The binder covered a patch of a bacterial universal stress protein made up of the edge of its last β-strand, the helices on either side, and both ends of the chain. It was a 64-residue minibinder that paired its third strand with that edge and laid its helix alongside.

Target: MKHILCATDGSHSAMKAVDFAVELAKSVGAKLTFIHVLRPTSEDISHSYFWDSSILDAADAQIQQELREAMVRATSQGLEEVFCTTAAGHDIAKAIVDYAEKHEHDHVVTGSVGRSGIAKVLLGSIAQHIVQRSHCPVTIVR

Starting binder: QEFEYFFEKISEKSGIALVRVRLPGGYDIDVAVNRSDDDEDAERRISRFLYLLEKLEEYRRRRQ

In silico complex, binder last:
């Protein structure tokens, strides 16, 4: 195991996945990258939001804060080879798997429940789709 | 140390192999691999990962 990709969306289950990915990377001497996938605008967002740079800047700021918190967790635990990135896509699982393959990640870590937050779903649809499409092993943190 | 794990096939069409691991210190994880070619290759990948989880638990005990 050389380079772990950890998917994060700022949810509570994603923070458990962040903590696990940091401990795993330290224990095996792997590099770690955190990825946040930004979903492009939905039909619920008027096209005026596309032209309003302050809303786009706020969304970018939220994503950067979530990635910064993950990076702080990693560096505060002594992990030196840690990186973060963003990607965009309507299909979040595909974006994660495509990034992992393109950048030669050999392990994916993700949470079991996404931002939808349905507490009784133990394995969210995004996590299932990552497992089904991934070229490498996937750890789902509960 | 006590690992509790199960080998479970999620879907025959996808060929997914899954191991559930309960780690001391509060992690419950599932490790899944896509079984693209054969069951022996999937079992080797899972076994290698279980070995790495044992090293992770050894590492955690040393820090306590």
């Amino acid at each position: 195991m050389k380079h772990i990709l950890c998917a994060t969306d700022g949810s509570h289950s994603a923070m458990k996945a962040v903590d696990f990915a940091v401990e795993l990377a330290k224990s095996v001497g792997a590099k770690l990258t955190f990825i946040h996938v930004l979903r492009p605008t939905s039909e619920d967002i008027s096209h005026s939001y596309f032209w309003d740079s302050s809303i786009l800047d706020a969304a970018d700021a939220q994503i950067q804060q979530e990635l910064r918190e993950a990076m702080v967790r990693a560096t505060s635990q002594g992990l030196e080879e840690v990186f973060c990135t963003t990607a965009a896509g309507h299909d979040i699982a595909k974006a994660i798997v495509d990034y992992a393959e393109k950048h030669e990640h050999d392990h994916v870590v993700t949470g079991s429940v996404g931002r939808s937050g349905i507490a009784k779903v133990l394995l969210g649809s995004i996590a299932q789709h990552i497992v089904q499409r991934s070229h490498c092993p996937v750890t789902i943190v509960r | 140390q006590e690992f509790e794990y199960f080998f479970e096939k999620i879907s025959e069409k996808s060929g997914i192999a899954l191991v559930r691991v309960r780690l001391p210190g509060g992690y419950d994880i599932d490790v899944a691999v896509n079984r693209s070619d054969d069951d022996e290759d999937a079992e080797r990948r899972i076994s290698r990962f279980l070995y790495l989880l044992e090293k992770l638990e050894e590492y955690r005990r040393r820090r306590q």

All structures and binding changes described here came from computation, not experiment. Each mutant was compared with its parent, the best design at that point.

## Mutant 1: L52→H

L52→H, in the binder's helix, gave a predicted gain and was kept. Histidine lay against target M1 and V28, just as leucine had. A more polar ring may have suited this spot by the target's N-terminus, but the contacts did not show why.

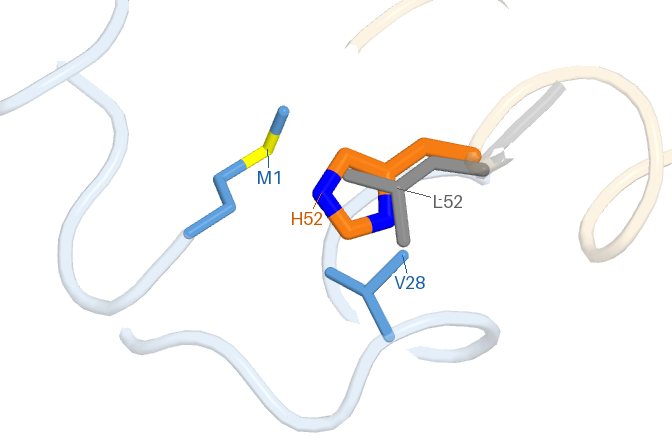
L52→H beside target M1 and V28, with the old side chain gray, the new one orange and target residues blue. Each close-up shows one of several predicted models, with close polar atoms joined by dashes; the description keeps to bonds found in a majority of the models.

## Mutant 2: A32→K/N34→R/L53→P

A32→K/N34→R/L53→P caused a large predicted loss, and the complex could not be modelled reliably. In the parent's third strand, A32 touched target V131 and paired with the V138 backbone, while binder N34 hydrogen-bonded to target Q132. Long cationic side chains may have crowded that junction, or proline may have disrupted the helix where it met target F20.

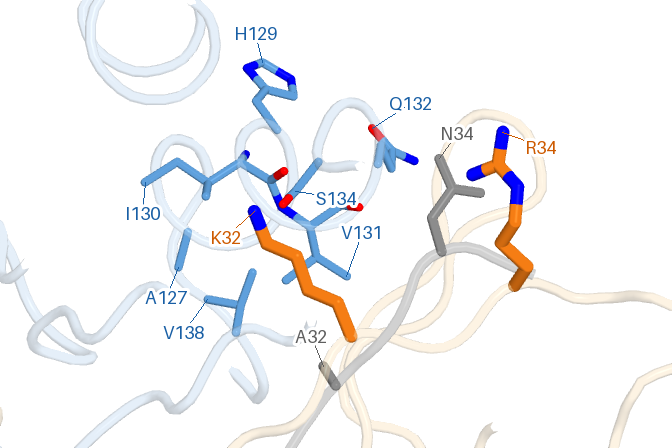
A32→K/N34→R laid onto the parent's pose, near target V131, Q132 and V138.

## Mutant 3: E8→I

With E8→I, in the first strand, came a predicted gain and a new parent. Glutamate had only grazed target L122, whereas isoleucine settled against target L123, plausibly a better match for a greasy loop. Binder I10 also reached target Q132.

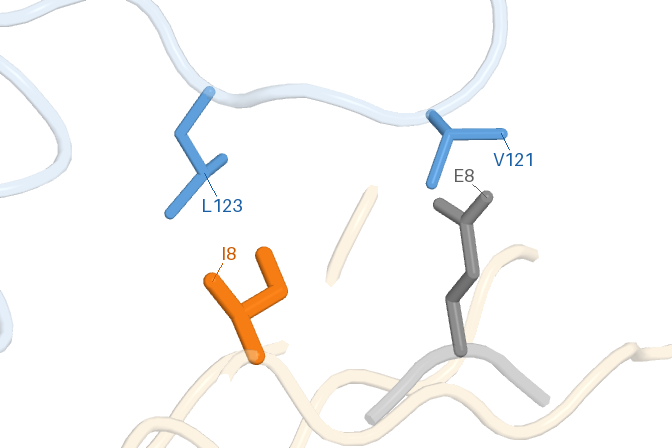
E8→I near target V121 and L123, with the old binder laid onto the new pose.

## Mutant 4: I10→G/R20→D

I10→G/R20→D produced a predicted loss. In the second strand, aspartate replaced a like-charge pairing with a salt bridge to target R142. Glycine, however, gave up the packing of binder I10 against target Q128 and Q132. Either substitution could have been responsible.

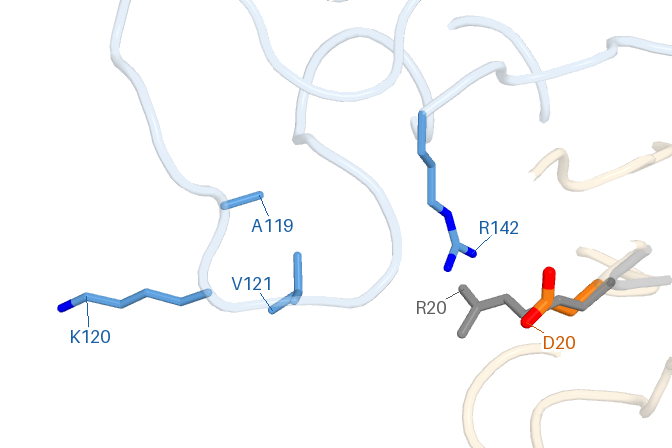
R20→D with target A119, K120, V121 and R142.

## Mutant 5: R45→P

R45→P led to a large predicted loss. Both residues merely brushed target P137, so the likelier cause was proline distorting the binder's helix. Consistent with a wider disturbance, binder I8, I10 and I16 all lost contacts.

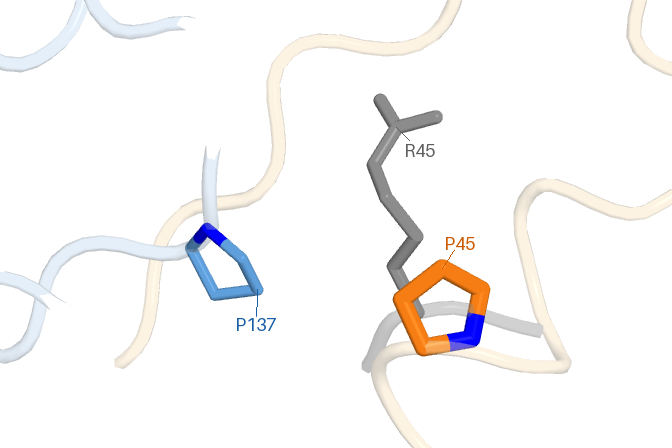
R45→P next to target P137.

## Mutant 6: R20→I/H52→I

A large predicted loss followed R20→I/H52→I, leaving no trustworthy bound model. The parent's R20 had rested against target R142, and its H52 against target M1 and V28. A β-branched residue may have fitted poorly in the helix, though the two effects could not be separated.

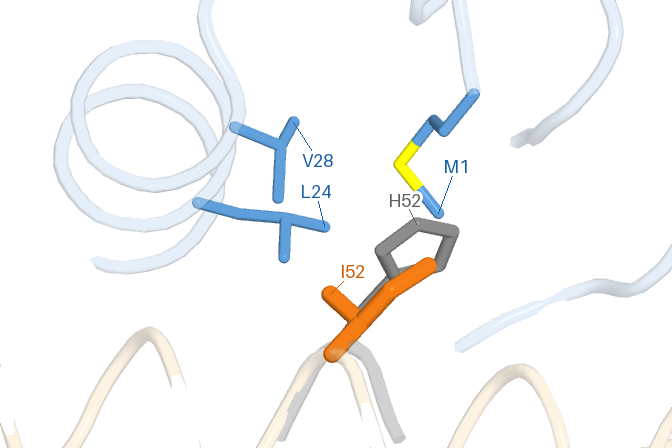
H52→I with target M1, L24 and V28.

## Mutant 7: D28→Q

D28→Q, in the third strand, resulted in a predicted loss. The backbone hydrogen bond to target R142 survived, but packing against that residue did not. Removing a negative charge beside the arginine probably mattered.

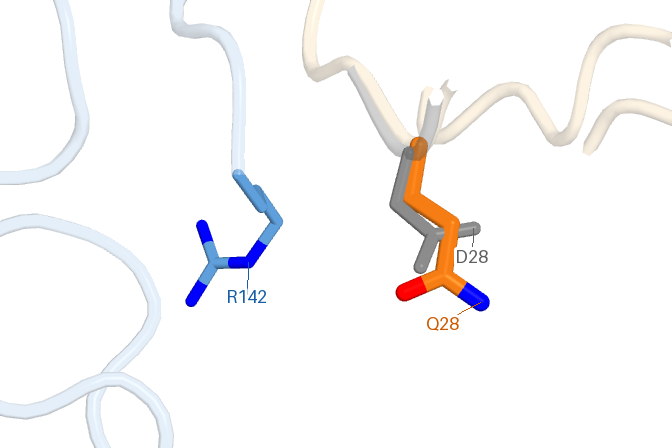
D28→Q beside target R142.

## Mutant 8: R20→S

R20→S came out as a predicted loss. Serine removed the like-charge pairing with target R142 but scarcely reached it. The long arginine side chain apparently contributed more through packing than it cost in repulsion.

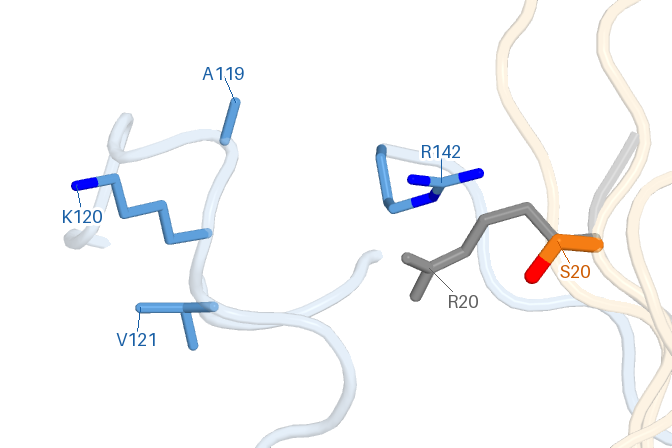
R20→S near target A119, K120, V121 and R142.

## Mutant 9: K55→E

K55→E left predicted binding essentially unchanged and was not kept. Either side chain only skimmed target S27 and V28 from the binder's helix, so the reversed charge presumably had little to act on.

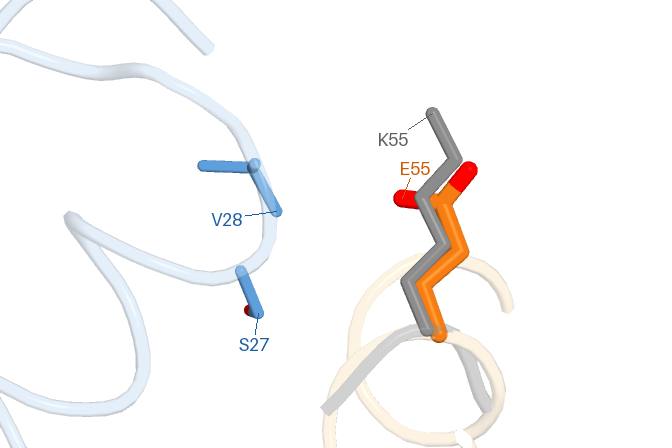
K55→E with target S27 and V28.

## Mutant 10: I29→L/F49→M

I29→L/F49→M delivered a predicted gain and became the parent. In the third strand, leucine kept isoleucine's contacts with target F20, T139 and V141. In the helix, methionine retained target M1 and H107 and exchanged L24 for P137, perhaps because a flexible chain followed that surface better than a ring.

Binder I8 lost target L123 and binder I10 lost target Q132, as in several earlier losses, so those contacts alone were a poor guide to the outcome.

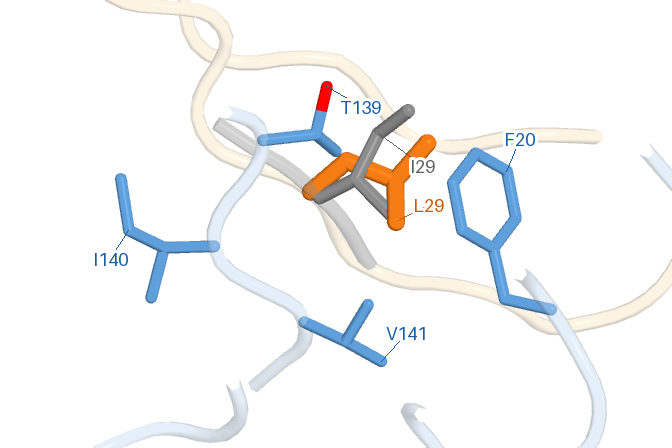
I29→L among target F20, T139, I140 and V141.

## Mutant 11: D28→E

D28→E made no appreciable difference to predicted binding, and the parent stayed. Glutamate preserved the backbone bond to target R142 and formed a salt bridge where aspartate had packed. Set beside the glutamine result, this suggested that charge mattered more than length.

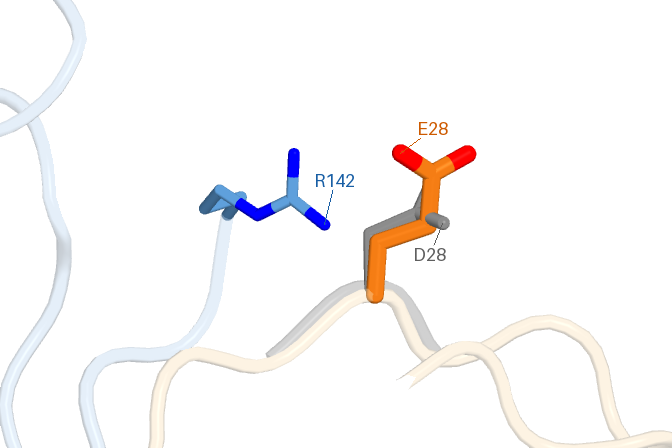
D28→E beside target R142.

## Mutant 12: L23→R

For L23→R, in the binder's second strand, the result was a predicted loss. Leucine had hardly touched target F20, and arginine made a salt bridge to target E23. Meanwhile, binder Y27 lost its hydrogen bond and packing with that glutamate and shifted toward target K16 and V141. The new bridge may have displaced a better interaction.

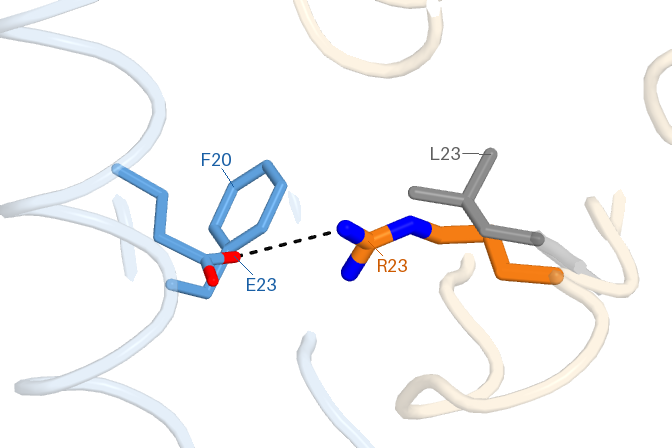
Binder L23→R with target F20 and E23.

## Mutant 13: Y59→W

Y59→W was about neutral in the prediction and was not adopted. Late in the binder's helix, both rings lay against target K26 and S27, so the extra bulk found no new partner.

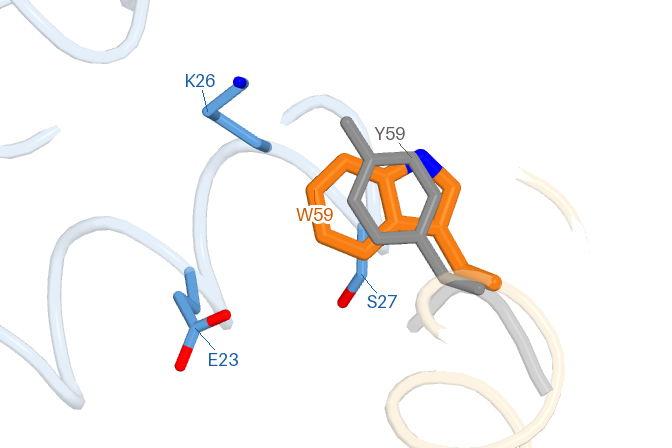
Y59→W near target E23, K26 and S27.

## Mutant 14: V33→K/H52→V/L53→M

V33→K/H52→V/L53→M brought a large predicted loss. Lysine kept the third strand's contact with target P137 and added C136. In the helix, position 52 moved from target M1 and V28 to H107 and P137, while position 53 let go of target F20. Binder I16 also lost contacts, suggesting a broad shift that could not be assigned to one substitution.

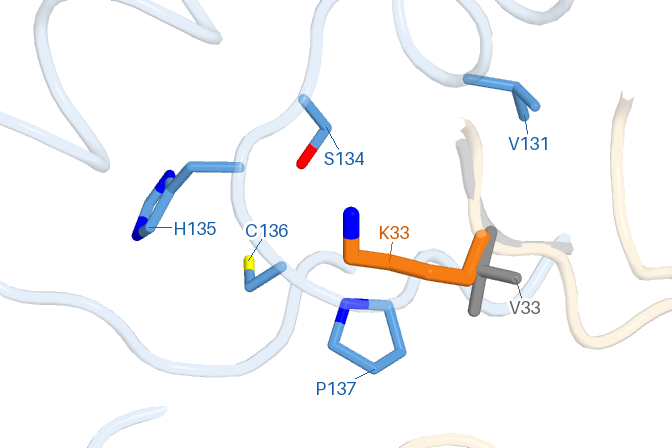
V33→K near target H135, C136 and P137.

## Mutant 15: D28→E/M49→F

D28→E/M49→F registered a predicted loss. Glutamate again bridged to target R142, and phenylalanine regained target L24 at the expense of P137. Since D28→E alone had been neutral, the restored ring was the likelier cause.

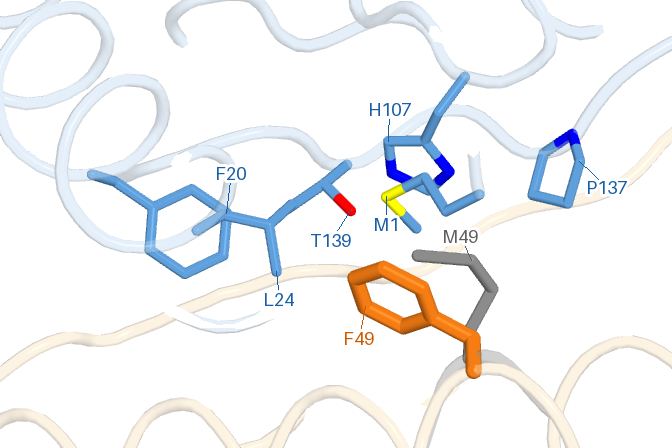
M49→F among target M1, L24, H107 and P137.

## Mutant 16: V33→R/L53→Y

The outcome of V33→R/L53→Y was a large predicted loss, with no dependable placement of the binder. The parent's V33 had sat against target P137 and its L53 against target F20. Both replacements were larger and more polar, and either may have been hard to accommodate on those nonpolar surfaces.

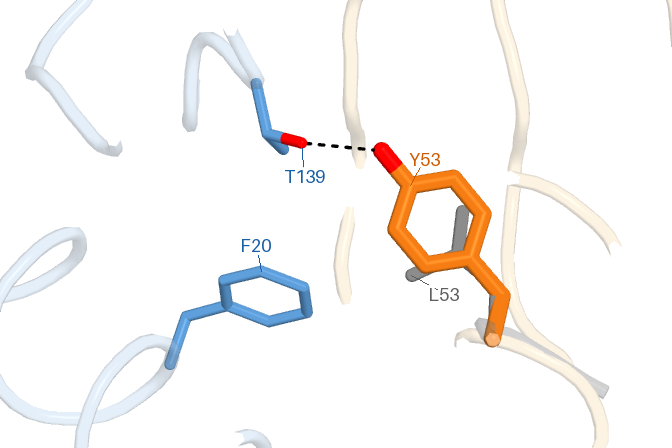
L53→Y with target F20 and T139.

## Mutant 17: S14→V/R45→K/Y59→W

S14→V/R45→K/Y59→W yielded a predicted gain and was carried forward. In the second strand, valine packed against target Q132, replacing a backbone hydrogen bond. Lysine hydrogen-bonded to the target's H135 backbone and touched P137, where arginine had made no lasting contact. Tryptophan added target E23 to K26 and S27. Its earlier neutrality pointed toward the other substitutions or a combined effect.

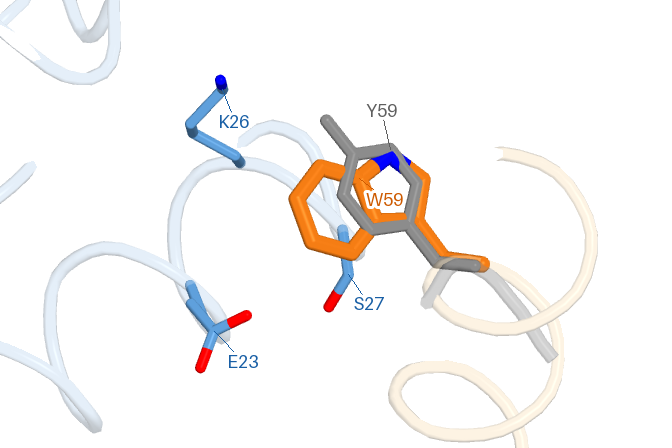
Y59→W alongside target E23, K26 and S27.

## Mutant 18: M49→F

On its own, M49→F gave a predicted loss. Phenylalanine again held target M1 and H107 but traded P137 for L24. This isolated the preference for methionine, possibly reflecting its reach toward the proline.

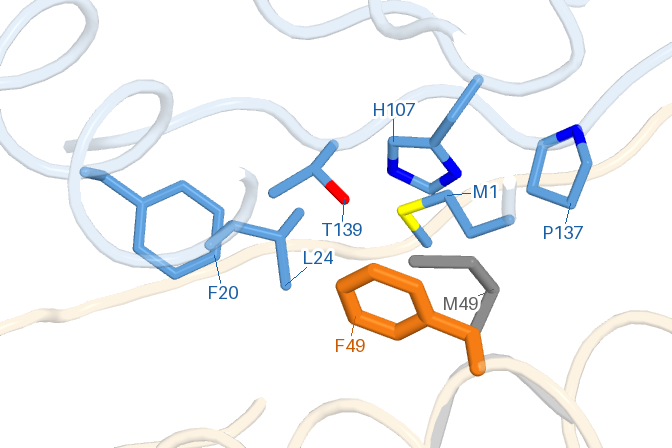
M49→F with target M1, L24, H107 and P137.

## Mutant 19: D28→E/D39→E

Predicted binding held level with D28→E/D39→E, so the parent was retained. Binder E28 formed its salt bridge with target R142, again without evident benefit. Position 39, in the helix, had no persistent target contact with either acid.

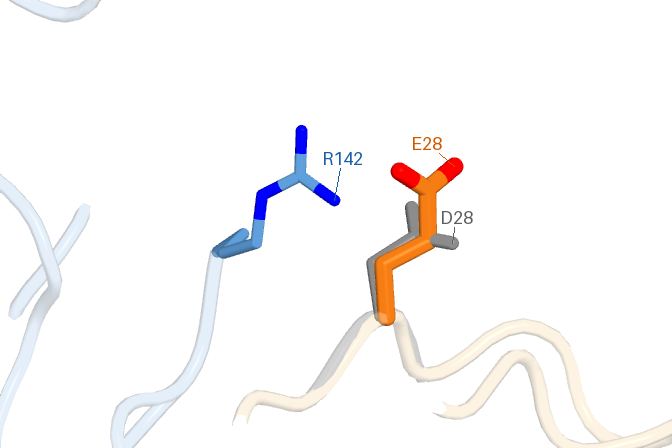
D28→E next to target R142.

## What the predictions favored

Mutant 17 was the best design, with a confidently modelled interface and a large predicted gain over the start. It carried E8→I/S14→V/I29→L/R45→K/F49→M/L52→H/Y59→W.

Final binder: QEFEYFFIKISEKVGIALVRVRLPGGYDLDVAVNRSDDDEDAERKISRMLYHLEKLEEWRRRRQ

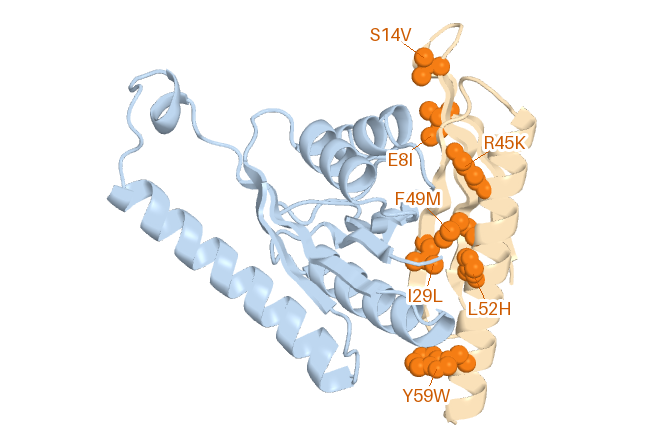
The final complex, with the target pale blue, the binder pale orange and side chains that differ from the start as orange spheres.

The modelled interface rested on backbone pairing of binder D28, D30 and A32 with target R142, I140 and V138. Around target R142, the predictions favored either acid at binder position 28 and arginine at 20, alongside the untested salt bridge from binder D30. Aliphatic side chains covered the nonpolar patches: binder L29, L53 and L56 on target F20, binder V33 on target P137, and binder I8 on the target's leucine loop.

In the helix, the predictions preferred methionine to phenylalanine at 49 and histidine to leucine at 52. Binder V14, K45 and W59 were favored only as a set.

The predictions argued against proline in the helix and, less cleanly, against long cationic residues at binder positions 32–34, β-branched residues at 52 and replacement of L53, all of which were tested only in combinations. None of the substitutions that made a new salt bridge came with a predicted gain, so preserving strand pairing and close packing looked like the better priority.